Q: What is the target, and where is the site?

A: It is an IDEAL domain-containing protein from Bacillaceae. The site is mostly helical, with some loop residues, and mixes nonpolar and polar side chains. All structures and outcomes here are computed rather than measured, with each effect judged by comparing predicted interfaces.

Q: Here is the target sequence, possibly just one domain of the protein: MNKFAIDKKLMKQLAAIRNKKKPSEEILNSLYAQAMLEYSIYEYQKNEICNQIDEALEAEDEKRFFVLSTHYNELLDRYRPGKTLFEKGYELNIQFFD

And here is the starting design, a 92-residue minibinder and the current lead: DELDELPFELEVEDKNGKKRVTKEDVEEFLKDYDPESAKIGKLIIQKALKSVAETSGNADFIKGIFKQLKKTYPDDLEGAPKFIKEIREESQ

Structure prediction before any mutation:
């Protein structure tokens, strides 16, 4: 999922929260900031493993490549359910892939 | 005066106990964003710093997050602020 699609999905969820309970701008900004943080944490971890995989391939280190591939799959499994974010009793569920 | 009122947790120690995230690191991250994007960026940073003890994060992790945010959102962070602002104007 690209950045534009994630942002659009996030905006629809924030709009739904606004329409239901009309939280303050501070609450909406906080939920948005939490979502951006969580997406950035996921992407940082994924990119870090991908960079190390590239290094292992360049060095032709097959054992390291296998270990890193396993770590990559473990990361995806950890994020597969998504995350629920909270602010002042409001909830936002975000997904990291389709 | 107004800028000094923002609560920053000033230090996140690495595994060696020496490296940290400073106010200058935060200012460097924010300097290229416009004021509305900087507002959102400050909220993101506050939440990252607040959650360090819960995530086993360290200074390198936090600085990595800054790098990732700049990579993902190089020009601005204003998506939700603009959307929220438009909602407020419609409610009036």
């Amino acid at each position: 999922m690209n950045k534009f699609a994630i942002d659009k999905k996030l905006m629809k969820q924030l709009a739904a929260i606004r329409n239901k309970k009309k939280p303050s701008e501070e609450i909406l900004n906080s939920l948005y900031a939490q979502a951006m943080l969580e997406y950035s944490i996921y992407e940082y971890q994924k990119n870090e493993i991908c960079n190390q995989i590239d290094e292992a391939l360049e060095a032709e280190d097959e054992k390291r490549f296998f270990v890193l591939s396993t770590h990559y799959n473990e990361l995806l499994d950890r994020y597969r359910p998504g995350k629920t974010l909270f602010e002042k009793g409001y909830e936002l569920n975000i997904q990291f892939f389709d | 005066d107004e800028l000094d009122e923002l609560p920053f947790e000033l230090e996140v120690e690495d595994k060696n106990g020496k490296k940290r995230v400073t106010k200058e690191d935060v200012e460097e991250f924010l300097k290229d964003y416009d004021p509305e994007s900087a507002k959102i960026g400050k909220l993101i940073i506050q939440k990252a710093l607040k959650s360090v003890a819960e995530t086993s994060g360290n200074a390198d992790f936090i600085k990595g997050i800054f790098k990732q945010l700049k990579k993902t959102y190089p020009d601005d962070l204003e998506g939700a602020p603009k959307f929220i602002k438009e909602i407020r104007e419609e409610s009036q």

What happens when the binder takes I to V at position 44, K to A at position 47 and L to V at position 77?

A: In binder helix 2, I44 packs against the target's A33, M36 and L37, while K47 hydrogen-bonds to target S30 and touches A33 and Q34. L77, in helix 4, grazes target Y32. Predicted binding is reduced, and the variant has no reliable pose. Every change shortens a side chain, so lost packing is a plausible cause.

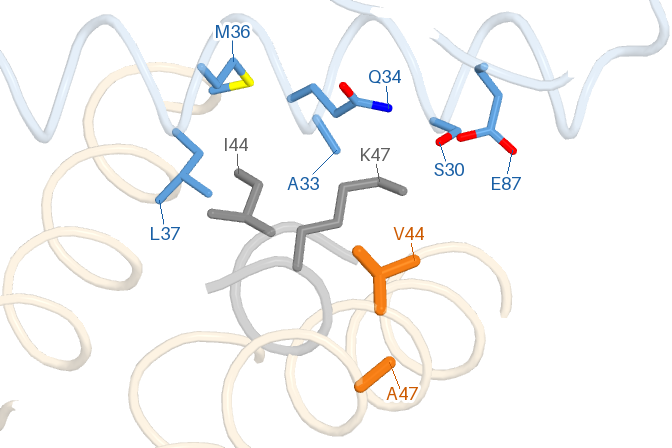
K to A at position 47 and I to V at position 44, overlaid on the earlier pose near target S30, A33 and M36, with old side chains gray, new ones orange and target residues blue. Here and below, any dashes link polar atoms that lie close in one sampled model; a bond that most other predictions lack is treated as absent in the text.

Q: And I to A at position 44 alone?

A: This trims the side chain lying on target A33, M36 and L37. Predicted binding is reduced, with no dependable placement of the binder. A methyl group is probably too small to cover that nonpolar patch.

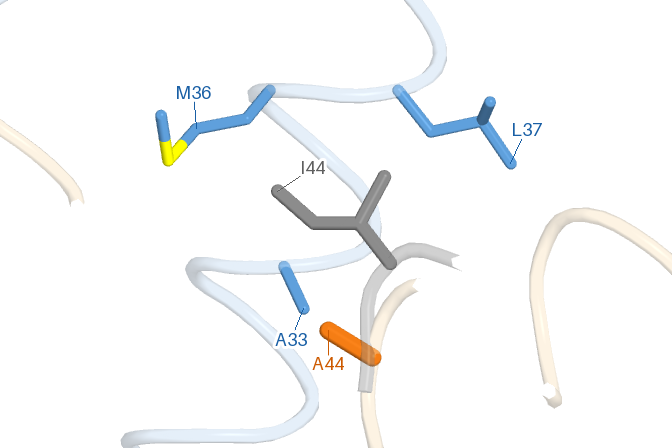
I to A at position 44, overlaid on the earlier pose beside target A33, M36 and L37.

Q: What if I to A at position 44 comes with R to H at position 88?

A: Besides I44's nonpolar contacts, this involves the salt bridge from R88, in binder helix 4, to target E25. The variant shows reduced predicted binding and no settled pose. Alanine does that alone, so histidine's effect is unclear.

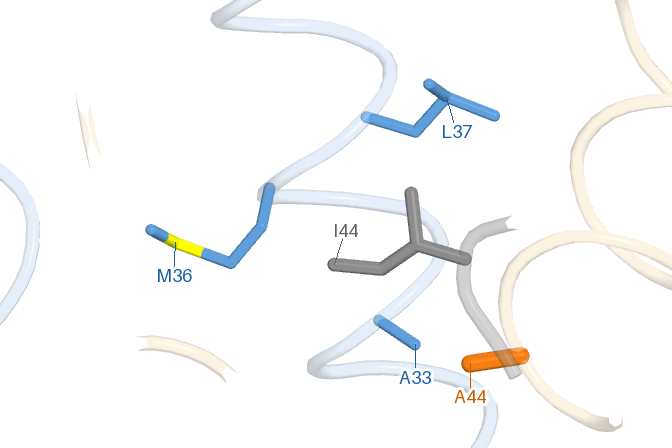
I to A at position 44, with target A33, M36 and L37.

Q: How about Q to W at position 68, G to I at position 79 and P to M at position 81?

A: Q68, in binder helix 3, rests on target S40, E43 and Y44 and hydrogen-bonds to N47. In helix 4, G79 skims target M11 and Y32, and P81 has no regular contact. Predicted binding is reduced, and no trustworthy complex emerges. The added bulk may crowd the interface, though no single change can be blamed.

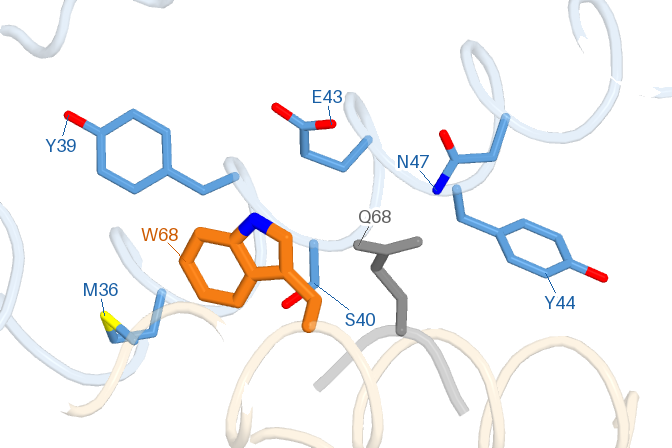
Q to W at position 68, near target S40, E43, Y44 and N47.

Q: What about L to H at position 43, A to S at position 80 and I to F at position 84?

A: Binder L43, in helix 2, touches target N29. In helix 4, A80 meets target Y32, and I84 lies on target E25, L28 and N29. Together the changes leave predicted binding reduced and the pose uncertain. Making two packing residues polar and enlarging another may spoil the fit.

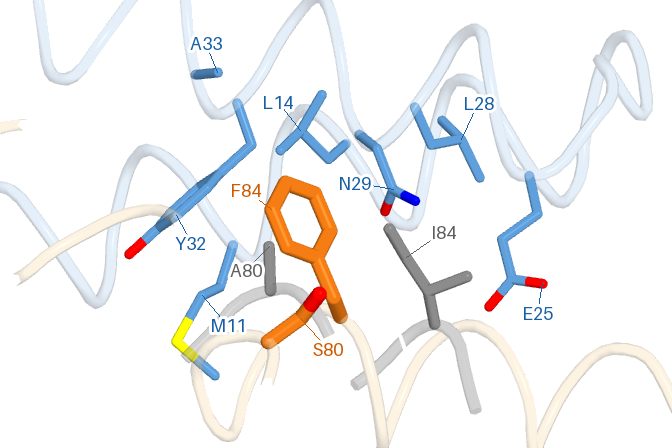
I to F at position 84 and A to S at position 80, among target E25, L28, N29 and Y32.

Q: And K to Y at position 47 with Y to F at position 73?

A: Binder K47 sits against target S30, A33 and Q34, and Y73, in a loop, against target K3 and M36. Predicted binding is improved, making this the current lead. Y47 hydrogen-bonds to target S30, Q34 and E87 and packs on Q34. F73 keeps its predecessor's partners, while binder I84 loses target N29. A ring with a polar tip may suit the polar surface facing position 47, but F73 could share the credit.

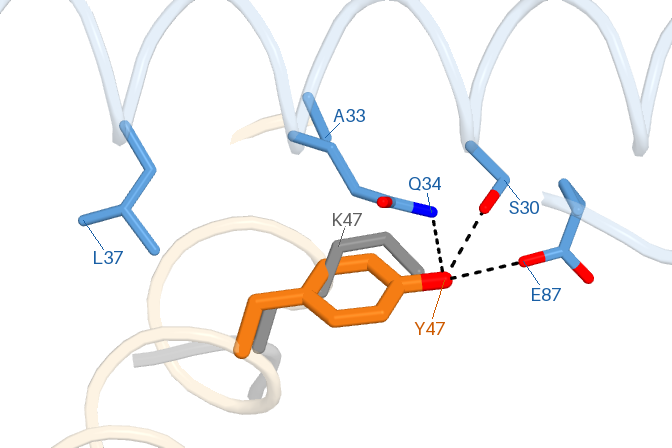
K to Y at position 47, beside target S30, Q34 and E87.

Q: From there, what does Y to I at position 47 do?

A: It replaces the tyrosine bonded to target S30, Q34 and E87, and predicted binding is reduced. Isoleucine packs on target A33, Q34 and L37 without hydrogen bonds, and binder L43 and L77 lose target A33 and M36, respectively. A branched, wholly nonpolar side chain seems a poorer match here.

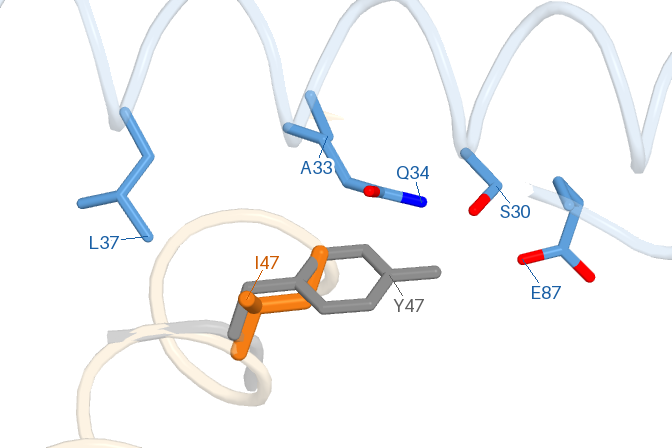
Y to I at position 47, near target A33, Q34 and L37.

Q: What of L to A at position 43, P to A at position 74 and R to K at position 88?

A: Binder L43 covers target N29 and A33, and the loop residue P74 has no lasting contact. R88 pairs with target E25 and also lies against the like-charged target R18, making a backbone hydrogen bond. Predicted binding is sharply reduced, with no credible pose. Lost packing, a looser loop or lysine's shorter reach could each contribute.

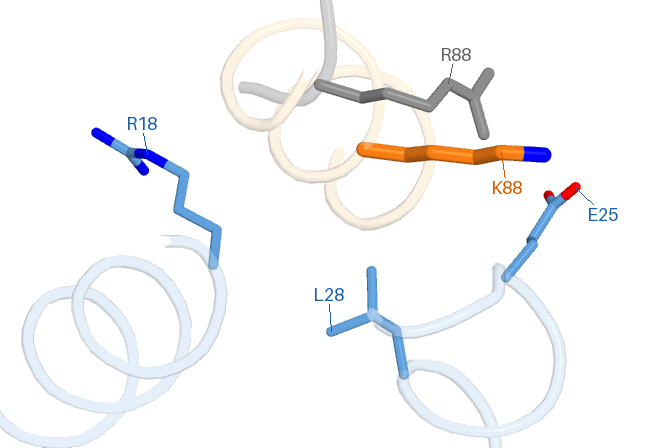
R to K at position 88, with target R18, E25 and L28.

Q: And Y to M at position 47, F to W at position 61 and I to L at position 87?

A: Binder Y47 bonds to target S30, Q34 and E87. F61, in helix 3, packs on target I41 and Y44, and I87, in helix 4, on target A15 and R18. The result is reduced predicted binding. M47 touches target S30, A33 and Q34 without hydrogen bonds, W61 keeps the same partners, and L87 adds target L14 and a backbone hydrogen bond to R18. Losing the ring at 47 may matter, though it is not isolated.

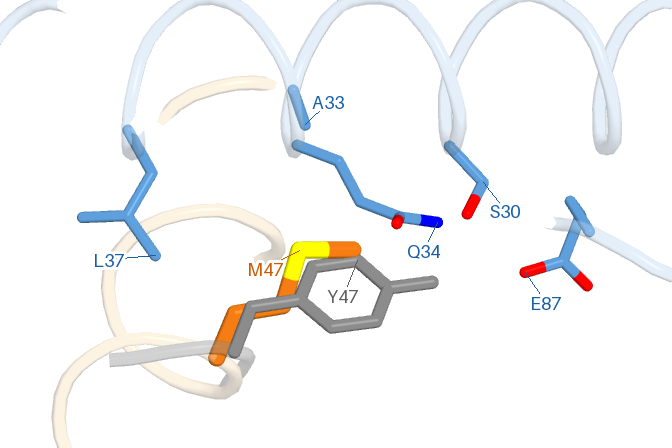
Y to M at position 47, beside target S30, A33 and Q34.

Q: How does Y to H at position 47 compare?

A: Again the starting point is the tyrosine bonded to target S30, Q34 and E87. Predicted binding is essentially unchanged, and the current lead stays. Histidine only packs on target Q34, and binder L43 loses target A33. The hydrogen bonds therefore look dispensable, and a flat, partly polar ring may count for more.

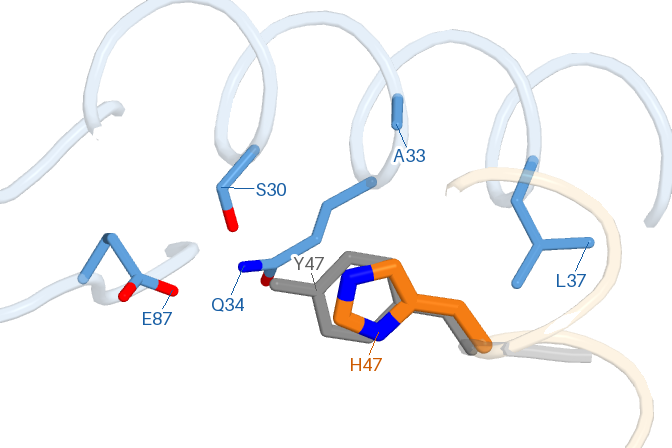
Y to H at position 47, near target S30, Q34 and E87.

Q: What about I to L at position 44, Q to S at position 68 and A to R at position 80?

A: Binder I44 lies on target A33, M36 and L37, Q68 on target S40, E43, Y44 and N47, and A80 on target Y32. Predicted binding is reduced, without a convincing pose. Leucine's different branching, serine's short reach and arginine's charged bulk are all possible causes.

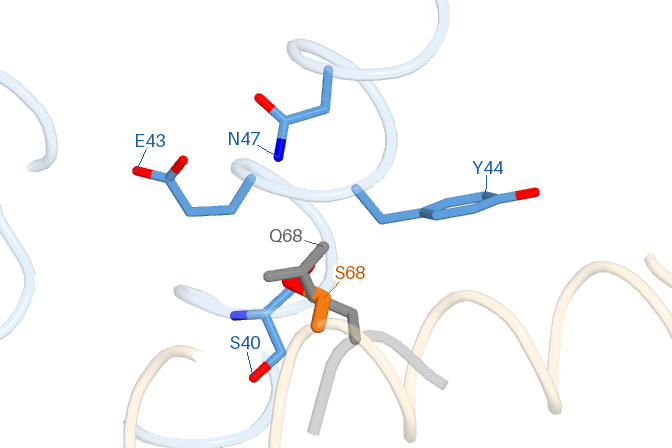
Q to S at position 68, with target S40, E43, Y44 and N47.

Q: And F to M at position 73, A to F at position 80 and K to R at position 85?

A: Binder F73 touches target K3 and M36, A80 meets target Y32, and K85, in helix 4, brushes target E25. Predicted binding is about unchanged, so none is kept. The binder shifts, with F80 reaching target M11, L14, N29 and Y32, while M73 and R85 hold no stable contact. Gains along binder helix 4 may offset losses elsewhere, including helix 3's packing on target S40 and Y44.

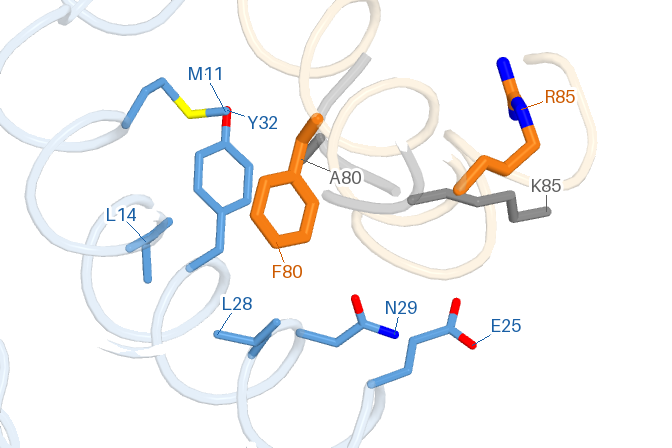
A to F at position 80 and K to R at position 85, near target M11, L14, E25 and Y32.

Q: What does I to D at position 40 do?

A: I40, in binder helix 2, packs against target N29, Y32 and A33. Predicted binding is greatly reduced, and the binder finds no reliable position. Aspartate probably sacrifices that packing while placing a charge where it is costly to strip away water.

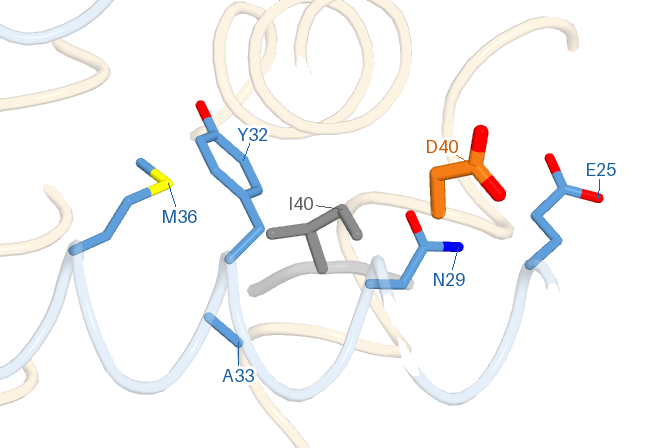
I to D at position 40, overlaid on the earlier pose near target N29, Y32 and A33.

Q: How about K to E at position 15, G to D at position 64 and G to A at position 79?

A: Binder K15, in a loop, and G79 have no consistent target contact, and G64, in helix 3, grazes target Y44. Predicted binding is improved, and all three enter the current lead. D64 packs on and hydrogen-bonds to target Y44, A79 skims target D7, and E15 stays clear, while binder L43 loses target A33. The new contact may help, as may replacing flexible glycines within helices.

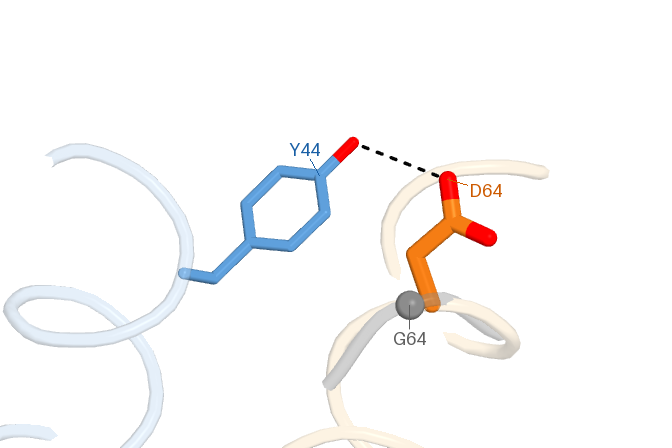
G to D at position 64, beside target Y44.

Q: And S to F at position 51?

A: S51, in binder helix 2, has no regular partner on the target. The change gives improved predicted binding and joins the current lead. Phenylalanine makes no steady contact either, and binder I87 loses target M11, so the contacts do not explain the gain.

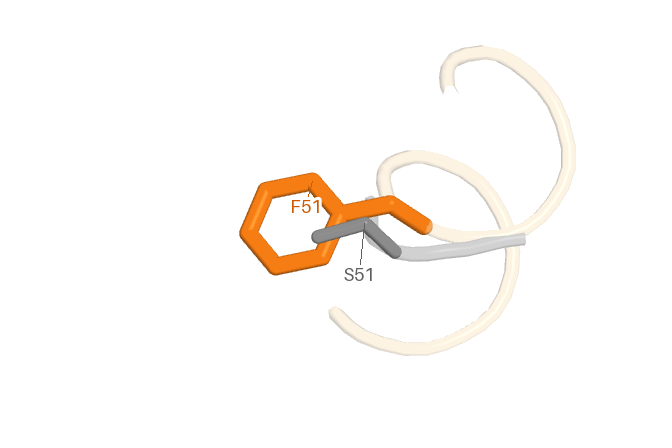
S to F at position 51, with no target residue close enough to be drawn.

Q: What of Q to Y at position 68, L to K at position 77 and K to A at position 85?

A: Binder Q68 lies on target S40, E43 and Y44 and bonds to N47, while L77 and K85 only brush target Y32 and E25, respectively. Predicted binding is reduced by a wide margin. The pose moves, Y68 retains only target S40, and K77 and A85 hold no contact. Binder D64 loses its bond to target Y44, and I65 leaves target S40 and I41. The large ring may displace helix 3, or K77 may disturb the fold.

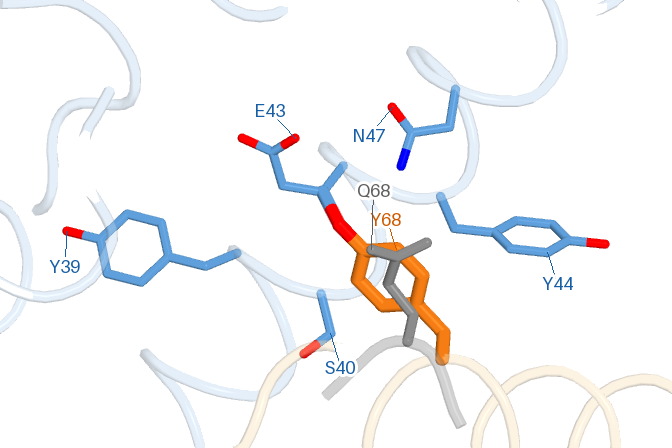
Q to Y at position 68, near target S40, E43, Y44 and N47.

Q: And F to M at position 61, Q to I at position 68 and L to I at position 77?

A: Binder F61 packs on target I41 and Y44, Q68 spans target S40, E43, Y44 and N47, and L77 skims target Y32. Predicted binding is improved, so this becomes the current lead. M61 keeps its partners, I68 keeps all but N47, and I77 has none. Binder I65 trades target I41 for L37, L69 gains target S40, and I44 loses target L37. D64 gives up its hydrogen bond and nears the like-charged target E48. Compact nonpolar side chains may seat helix 3 better, though the credit cannot be divided.

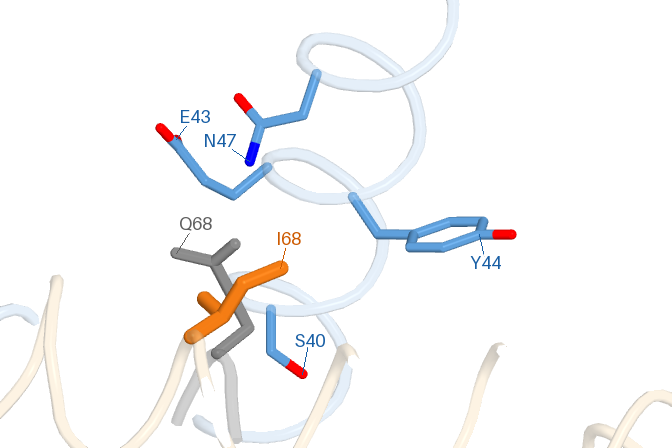
Q to I at position 68, against target S40, E43 and Y44.

Q: What happens with I to A at position 44 and S to L at position 91?

A: Binder I44 now rests on target A33 and M36, and S91, in helix 4, grazes target A15 and K22. Predicted binding is heavily reduced. A44 touches only target A33, while L91 packs on target A15, K22 and P23, and several other contacts rearrange. Given alanine's earlier result alone, losing the packing on M36 is the likelier cause.

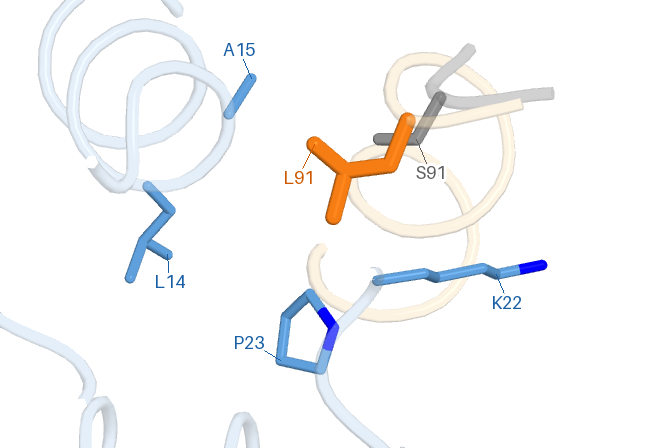
S to L at position 91, near target A15, K22 and P23.

Q: And R to V at position 88?

A: Here binder R88 packs on target E25 and L28 and makes a backbone hydrogen bond with target K22. With valine, predicted binding is reduced. Only the E25 contact remains, and binder T72, F73 and D75 lose target E43, A5 and F4, respectively, although Y47 gains a bond to target Q34. Valine is probably too short to bridge this region.

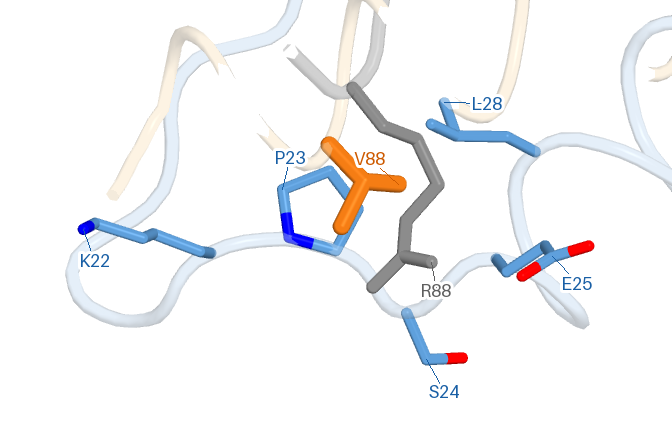
R to V at position 88, with target K22, E25 and L28.

Q: Which design is best overall?

A: The current lead, whose predicted binding is greatly improved over the start, with a confidently modelled interface. It carries E15, Y47, F51, M61, D64, I68, F73, I77 and A79, and in this model F51 does reach target I41. Its sequence is: DELDELPFELEVEDENGKKRVTKEDVEEFLKDYDPESAKIGKLIIQYALKFVAETSGNADMIKDIFKILKKTFPDDIEAAPKFIKEIREESQ

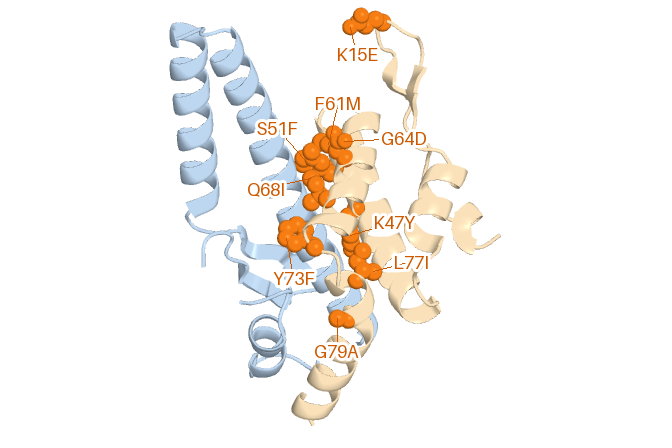
The final complex, with the target pale blue, the binder pale orange and side chains that differ from the start as orange spheres.

Q: What does this target want from a binder?

A: The predictions favor three binder helices meeting the target's helical surface. Helix 2 has the clearest preferences: isoleucines at 40 and 44, facing target N29, A33 and M36, and tyrosine or histidine at 47, facing Q34. Phenylalanine is favored over serine at 51, for unclear reasons.

In helix 3, they favor medium-sized nonpolar side chains at 61 and 68, around target S40, I41 and Y44, with aspartate at 64, though these arrived in groups. Binder F73 covers target M36 from the loop. In helix 4, I84 packs on target L28 and Y32, and arginine's long reach is preferred at 88, near target E25.

The changes to avoid are aspartate at binder position 40, alanine at 44, isoleucine at 47 and valine at 88. Large aromatic rings at 68 are also suspect, but appear only alongside other changes.